Reading the interface between a nanobody and a DUF4242 protein

The starting design is a nanobody (VHH) of 121 residues, modelled against a helical face and an adjoining strand of its target, a DUF4242 domain-containing protein from a Dehalococcoidia bacterium. Every structure and binding outcome here comes from prediction, and none has been measured.

Target sequence, possibly one domain of the full protein: MGLYKVRRVVGELAQDEVDAAALRSIWCLSDYPNVTWHHSMWDKEAGELICLYEAPNEEIIREHAEAARLPCDEVREVSFIDPQEYLHG

Starting nanobody: QVQLVESGGGSVQAGGSLRLSCAASGVTLRSYNLGWFRQAPGKQREFVAAILSRGGSTYYADSVKGRFTITRDNAKNTMYLQMDSLKPEDTAVYYCNAFREIGYNKYQFYWGQGTQVTVSS

Co-folded model of the target and the binder:
Amino acid sequence: MGLYKVRRVVGELAQDEVDAAALRSIWCLSDYPNVTWHHSMWDKEAGELICLYEAPNEEIIREHAEAARLPCDEVREVSFIDPQEYLHG
Amino acid sequence: QVQLVESGGGSVQAGGSLRLSCAASGVTLRSYNLGWFRQAPGKQREFVAAILSRGGSTYYADSVKGRFTITRDNAKNTMYLQMDSLKPEDTAVYYCNAFREIGYNKYQFYWGQGTQVTVSS
């Protein structure tokens, strides 16, 4: 299991097109029980989505993207830095 | 215990219409996001249409916009897909799906068994 950044070049999209892509992504997870979609960032000016996934490997992420009809331009294993881990009450 | 059952598939000439139904038992669909997928032989399963539980917003694949209409009837615990102006490329097995969130980034999915739609030239 690793954490992956997925860059998707999507071009100019309307909100309903992004909503449909999100729904496709979630529905395809029924075939990929070891894949978790955490969050995505939508850079409207760049025409890109940056998505954060947990998965066993990069190949599974690319398979999920193909099934969901999503661009999969870059997949890289990353580490998450959470400020909450440094806040002690 | 939970079952989704598709019906209404069949063969039709190009330009014709069909109405698919997805009836649920063991669950009340009102709280679920509902959708249709299809899979042609030798191709990946693809998204067709969705209708959300909240607000009733609908979404369609570009290939079916303006021709297909998804609706839900909560009183009958059933979802429908009206397919008009059918084309041979719409030939596929059509699956209904229901999902809802059951925790942080956790989903409950139910899939139907599929119903065949064949569109002849």
């Amino acid at each position: 299991m690793g954490l992956y950044k997925v860059r998707r070049v999507v071009g100019e999209l309307a909100q309903d097109e992004v909503d449909a892509a999100a729904l496709r992504s979630i529905w395809c997870l029924s075939d990929y029980p070891n894949v978790t979609w955490h969050h995505s960032m939508w850079d409207k000016e760049a025409g890109e989505l940056i998505c954060l996934y947990e998965a066993p490997n990069e190949e599974i992420i690319r398979e999920h993207a193909e099934a969901a009809r999503l661009p999969c331009d870059e997949v890289r294993e990353v580490s998450f830095i959470d400020p909450q881990e440094y806040l002690h009450g | 215990q939970v079952q989704l059952v598709e019906s209404g598939g069949g063969s039709v000439q190009a330009g014709g219409s069909l109405r698919l139904s997805c009836a649920a038992s063991g669950v009340t669909l009102r709280s679920y996001n509902l959708g249709w997928f299809r899979q042609a032989p030798g191709k990946q399963r693809e998204f067709v249409a969705a209708i959300l539980s909240r607000g009733g917003s609908t979404y369609y694949a570009d290939s079916v916009k303006g021709r297909f209409t998804i609706t839900r009837d909560n009183a009958k615990n059933t979802m429908y897909l009206q397919m008009d102006s059918l084309k041979p490329e719409d030939t596929a097995v059509y699956y209904c799906n229901a999902f809802r969130e059951i925790g942080y980034n956790k989903y409950q999915f139910y899939w139907g068994q599929g119903t065949q739609v064949t569109v002849s030239s």

Residues are numbered sequentially along each chain, without an antibody numbering scheme. On the helical face, target W27 is surrounded by binder F37, F47 and W111 from the framework, A50 from CDR2, and N97, F99 and F109 from CDR3. Binder L52 and Y59 in CDR2 lie against target L23, with Y59 also reaching target D16 and D19. Binder Y107 covers target I26 and L29, while binder Y104 and N105 hydrogen-bond to the target strand. Salt bridges join binder R45 to target D31 and binder E46 to target R69, and binder D62 sits near the like charge of target E17.

Each trial mutates the running best and is compared with it, beginning with the starting design. All mutations are in the binder.

Q: In trial 1, is N105G tolerated without loss of predicted affinity?

A: Yes, predicted affinity is about unchanged. Binder N105 in CDR3 hydrogen-bonds to the backbone of target W37. Glycine has no side chain to make that bond and only grazes target T36 and W37. The bond appears to add little, perhaps because water can satisfy the same polar groups. The starting design remains the running best.

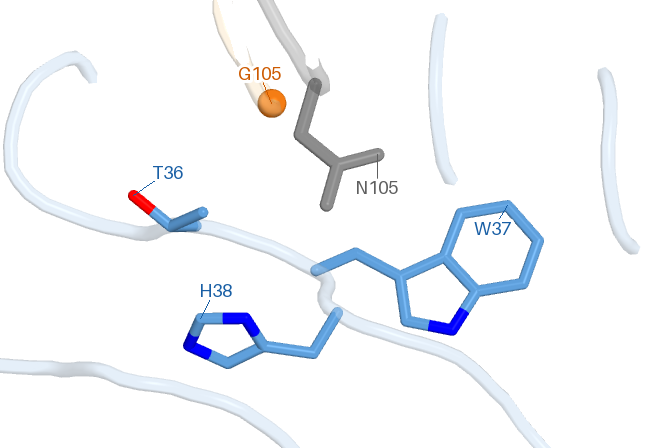
N105G beside target T36, W37 and H38, with the old side chain in gray, the new one in orange and target residues in blue. The close-ups each come from a single predicted structure, whose polar contacts are dashed; only those that persist from model to model count as bonds in the text.

Q: In trial 2, do N33F and F109I give better predicted affinity than the running best has?

A: No, predicted affinity is poorer. Binder N33 in CDR1 only brushes target W27, whereas F109 in CDR3 rests against target I26, W27, L29 and S30. The variant cannot be placed with confidence, so its new contacts are unknown. Isoleucine may cover less of that patch than a flat ring, or the phenylalanine at 33 may crowd the site. Neither mutation is kept.

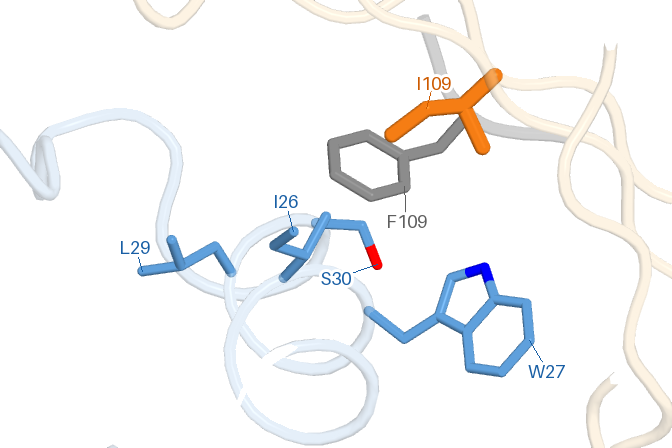
F109I with target I26, W27, L29 and S30.

Q: In trial 3, do A50D and F99L disrupt the modelled association with the target?

A: Yes, association is predicted to weaken. Binder A50 in CDR2 touches target W27, and F99 in CDR3 spans target L23, I26 and W27. No reliable binding arrangement emerges for the variant. Aspartate brings a charge to a nonpolar contact and leucine removes an aromatic face, so either could be responsible. Both are dropped.

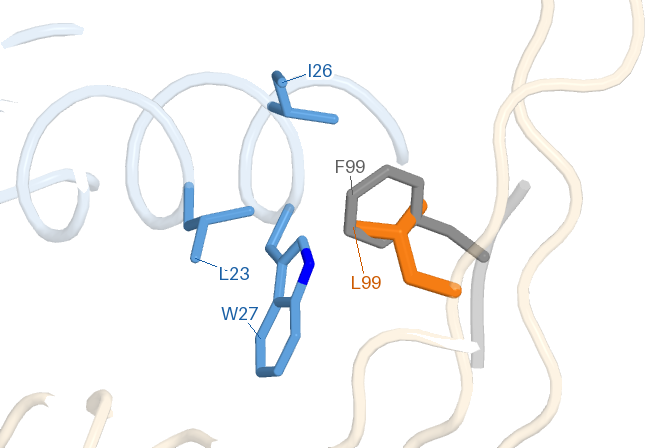
F99L with target L23, I26 and W27.

Q: In trial 4, are S31T and N105G tolerated without loss of computed affinity?

A: Yes, computed affinity stays about the same. Position 31 in the binder's CDR1 makes no lasting target contact as either serine or threonine. G105 again gives up the bond to the backbone of target W37, and binder Y59 slips away from target D16. These losses seem to cost little, but nothing is gained and the starting design stays.

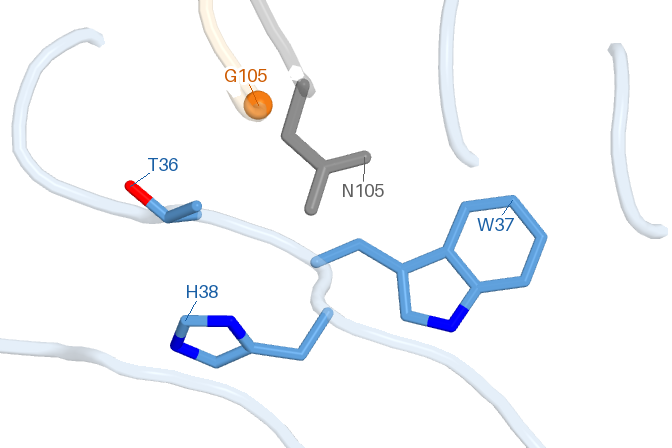
N105G with target T36, W37 and H38.

Q: In trial 5, do Y104F and Y107H improve on the predicted affinity of the running best?

A: No, it is predicted to fall. In CDR3, binder Y104 hydrogen-bonds to target H39, and Y107 lies on target I26 and L29. The model is unsure where the variant sits. Phenylalanine lacks the tyrosine hydroxyl, while histidine is a smaller, more polar partner for aliphatic side chains. This trial cannot separate the two effects, and the pair is discarded.

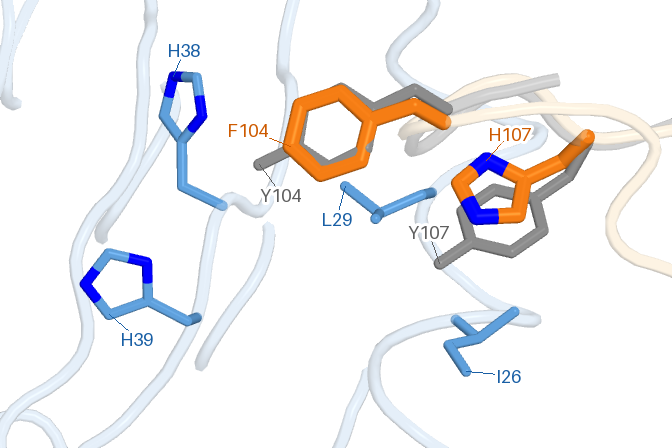
Y107H and Y104F with target I26, L29, H38 and H39.

Q: In trial 6, do L34R and G35Y disrupt the predicted association?

A: Yes, the modelled association suffers. Binder L34 and G35 in CDR1 make only glancing contact with target W27, and the variant has no dependable placement. In nanobodies, residue 34 usually points into the core, where a charge is costly, and a tyrosine replacing glycine needs much more room. Either could disturb the binding surface. The running best is unchanged.

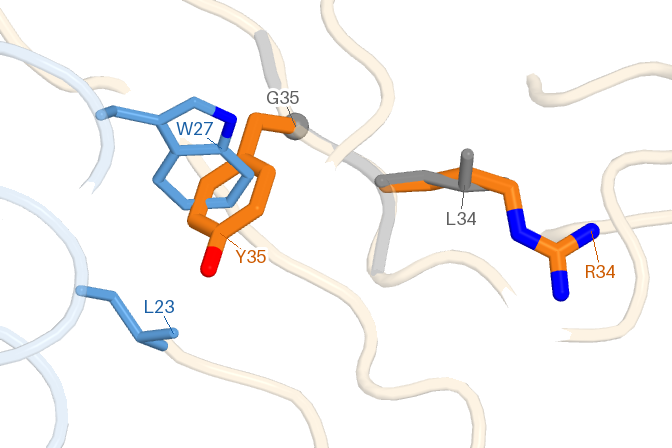
G35Y and L34R, with the variant laid onto the earlier design's pose, near target L23 and W27.

Q: In trial 7, are N97T and Y104W tolerated without loss of predicted affinity?

A: Yes, and predicted affinity even improves by a large margin. Binder T97 in CDR3 both hydrogen-bonds to target W27 and presses against it, as asparagine does. W104 trades the hydrogen bond with target H39 for packing against target H38, and binder F47 loses touch with target W27. These contacts do not show which mutation supplies the gain. The double mutant becomes the running best.

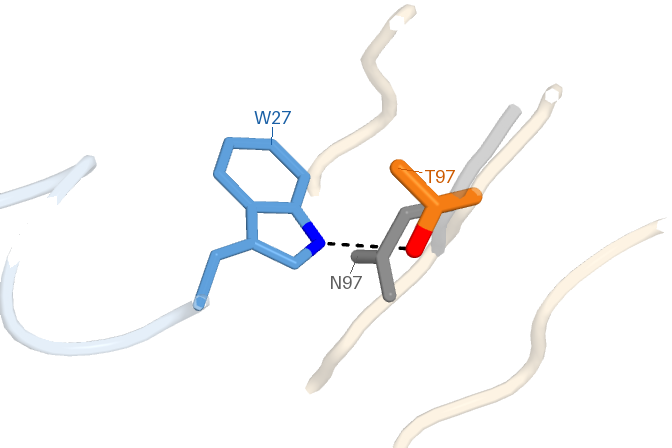
N97T with target W27.

Q: In trial 8, does T97N give better computed affinity than the running best has?

A: No, computed affinity is far poorer. Restoring asparagine while keeping binder W104 replaces the threonine's bond and packing at target W27 with a complex that cannot be modelled confidently. This isolates position 97 as important. Both side chains can hydrogen-bond, so shape may be the difference: threonine is compact, carries a methyl group and suits a beta strand. T97 stays.

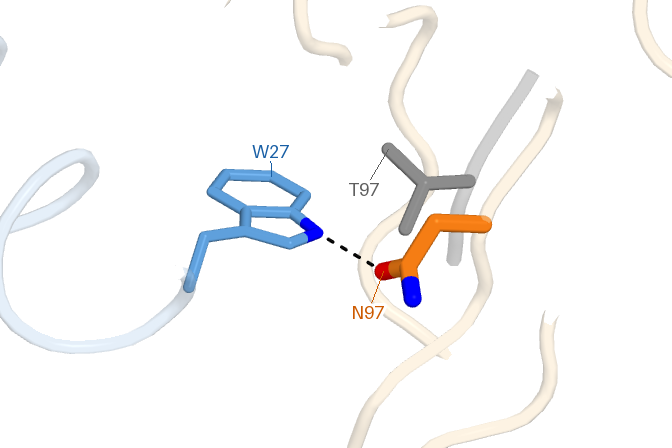
T97N with target W27.

Q: In trial 9, do L34V and Y107M disrupt the modelled association?

A: Yes, the predicted disruption is severe. Binder L34 hardly meets target W27, while Y107 covers target I26 and L29, and the variant finds no convincing position. Methionine is hydrophobic but may not replace a broad, rigid ring, and valine could alter the nanobody's core. The cause remains open, and neither mutation goes forward.

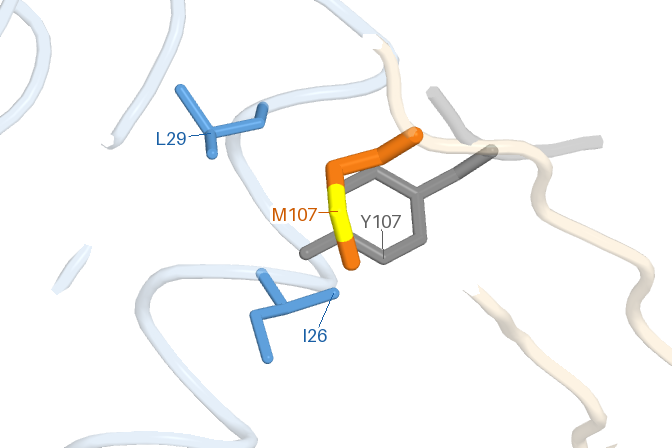
Y107M with target I26 and L29.

Q: In trial 10, is W104Y tolerated without loss of predicted affinity?

A: Yes, and it is even predicted to improve affinity. Where binder W104 leans on target H38, the restored tyrosine hydrogen-bonds to that histidine. Framework Q44 of the binder also gains a hydrogen bond to target R69. The variant differs from the start only by N97T, so that mutation can be credited with the gain in trial 7. The running best now carries T97 and Y104.

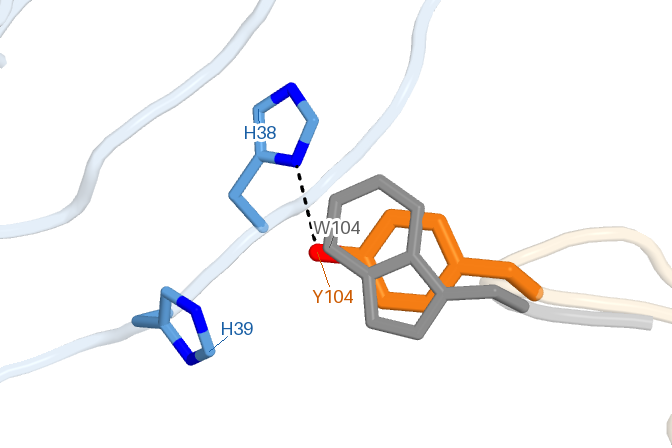
W104Y with target H38 and H39.

Q: In trial 11, does Y59W give better modelled affinity than the running best has?

A: No, modelled affinity is much poorer. In the running best, binder Y59 lies along target D16, D19, A20 and L23 and hydrogen-bonds to D19. Tryptophan touches the same residues but loses that bond, and the link from binder Q44 to target R69 also disappears. A larger ring seems a poor substitute for a well-placed hydroxyl. Y59 is retained.

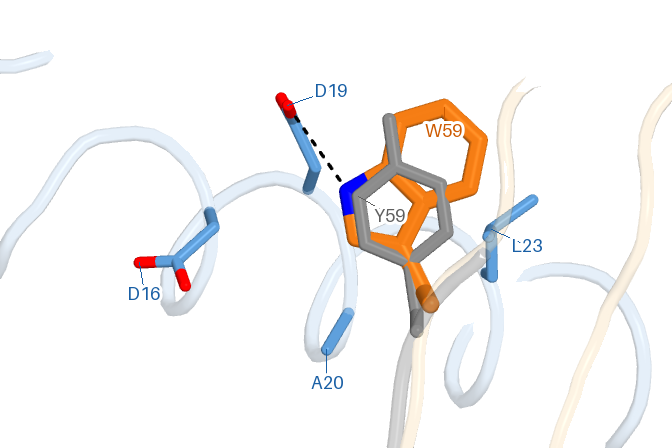
Y59W with target D16, D19, A20 and L23.

Q: In trial 12, do T97W and F109W disrupt the computed association?

A: Yes, association is predicted to be badly disrupted. Binder T97 and F109 both contact target W27, with F109 extending over target I26, L29 and S30. With tryptophan at both positions, the model gives no trustworthy complex. Overcrowding around target W27 is plausible, though neither mutation can be blamed individually. Both are set aside.

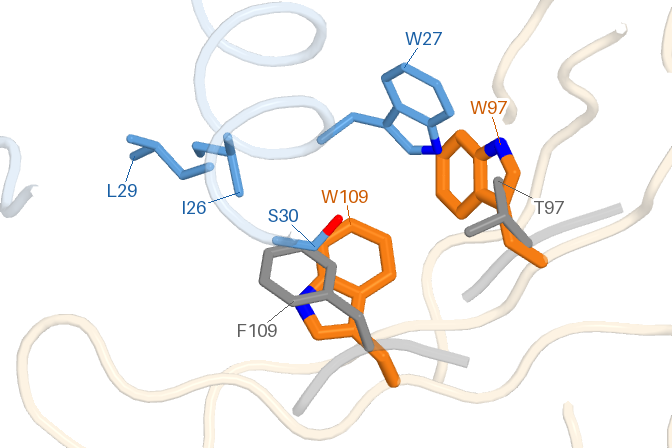
F109W and T97W with target I26, W27, L29 and S30.

Q: In trial 13, are Y59M and F99V tolerated without loss of predicted affinity?

A: No, there is a large predicted loss. Binder M59 still touches target D19, A20 and L23, but loses both the contact with D16 and the hydrogen bond to D19. Binder V99 reaches only target W27, giving up L23 and I26. The bond between binder Q44 and target R69 goes too. Thinner coverage of the helical face probably explains the loss, with each mutation's share unknown. The running best stands.

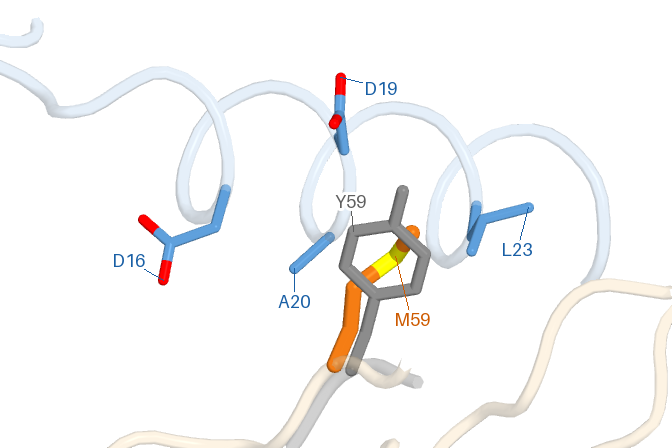
Y59M with target D16, D19, A20 and L23.

Q: In trial 14, do L34M and N105G give better computed affinity than the running best has?

A: No, the computed affinity is about equal. Binder M34, like leucine, just skims target W27. G105 loses the bond to the backbone of target W37 and most of the contact with T36, while binder Y104 gains packing against target H38. Asparagine at 105 again looks dispensable, and methionine seems acceptable at 34. The mutations are not adopted.

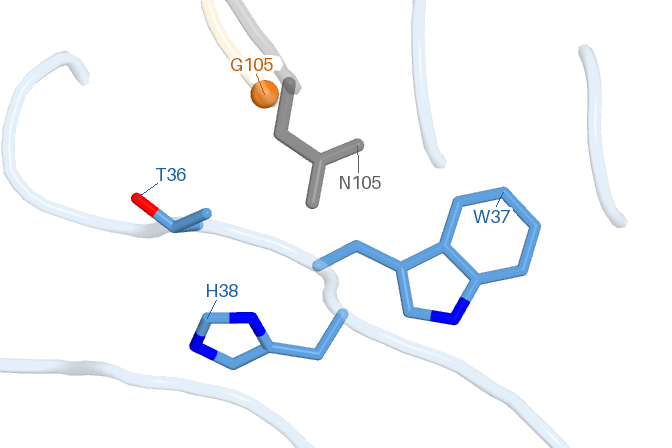
N105G with target T36, W37 and H38.

Q: In trial 15, does Y104L disrupt the predicted association?

A: No, predicted association is essentially unaffected. Binder Y104 hydrogen-bonds to target H38, whereas leucine has no steady partner on the target. The bond from binder Q44 to target R69 is lost as well. Neither bond therefore seems essential, and the contacts do not explain why tryptophan fares worse at 104 than tyrosine. Y104 stays in the running best.

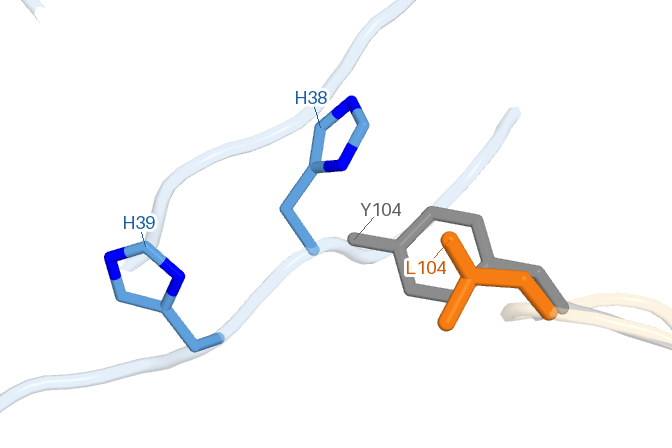
Y104L with target H38 and H39.

Q: In trial 16, is F99W tolerated without loss of modelled affinity?

A: No, modelled affinity drops sharply. Binder F99 fits against target L23, I26 and W27, but the tryptophan variant cannot be positioned reliably. Since this is a lone mutation, it shows that an aromatic side chain is not sufficient here. The larger indole probably does not fit the space, and F99 is kept.

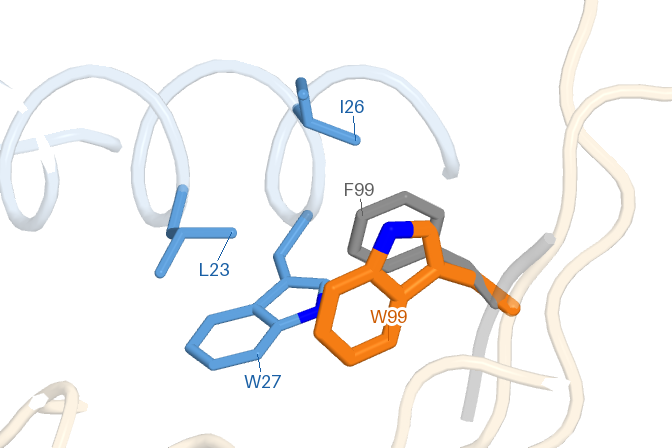
F99W with target L23, I26 and W27.

Q: In trial 17, does Y59R give better predicted affinity than the running best has?

A: No, predicted affinity is poorer. Binder R59 keeps the tyrosine's contacts with target D16, D19, A20 and L23 and turns the hydrogen bond to D19 into a salt bridge, while binder Q44 loses its bond to target R69. The setback is smaller than with tryptophan, consistent with a polar link to D19 being useful. A flexible, charged chain may still fit less well than a rigid ring. The mutation is not kept.

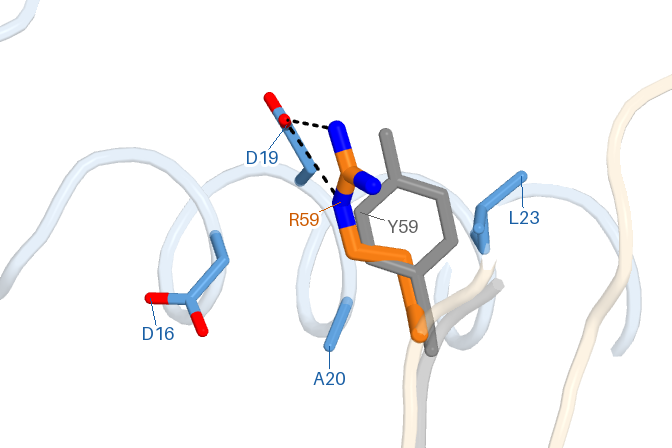
Y59R with target D16, D19, A20 and L23.

The best design overall comes from trial 10 and differs from the start only by N97T. It is predicted to bind far better than the starting design, with a confidently modelled interface.

Final nanobody: QVQLVESGGGSVQAGGSLRLSCAASGVTLRSYNLGWFRQAPGKQREFVAAILSRGGSTYYADSVKGRFTITRDNAKNTMYLQMDSLKPEDTAVYYCTAFREIGYNKYQFYWGQGTQVTVSS

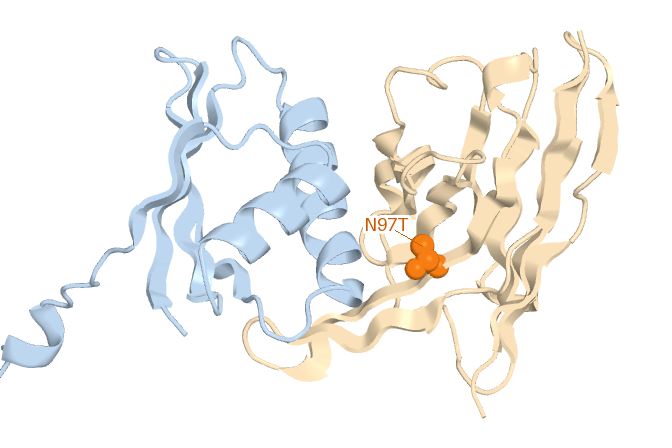
The whole final complex, with the target in pale blue, the binder in pale orange and the side chain changed from the start, T97, as orange spheres.

The predictions favor a close, mostly aromatic fit around target W27 and the neighboring L23, I26 and L29. At binder position 97 they favor threonine, small and able to hydrogen-bond, over asparagine. At 99 they favor phenylalanine over the bulkier tryptophan, and at 59 a tyrosine that lies along the helix while bonding to target D19. Binder Y107 and F109 appear worth keeping, although each is changed only alongside another mutation. Binder F37, A50, L52 and W111 complete this surface, and salt bridges from binder R45 to target D31 and binder K65 to target D16 flank it in the final model.

Contacts with the target strand seem less demanding, since leucine at binder 104 and glycine at 105 are each tolerated, though tryptophan at 104 is disfavored. The predictions argue against adding bulk or charge around target W27, trimming the rings that cover the helical face, or giving up the tyrosine at 59, even for a salt bridge.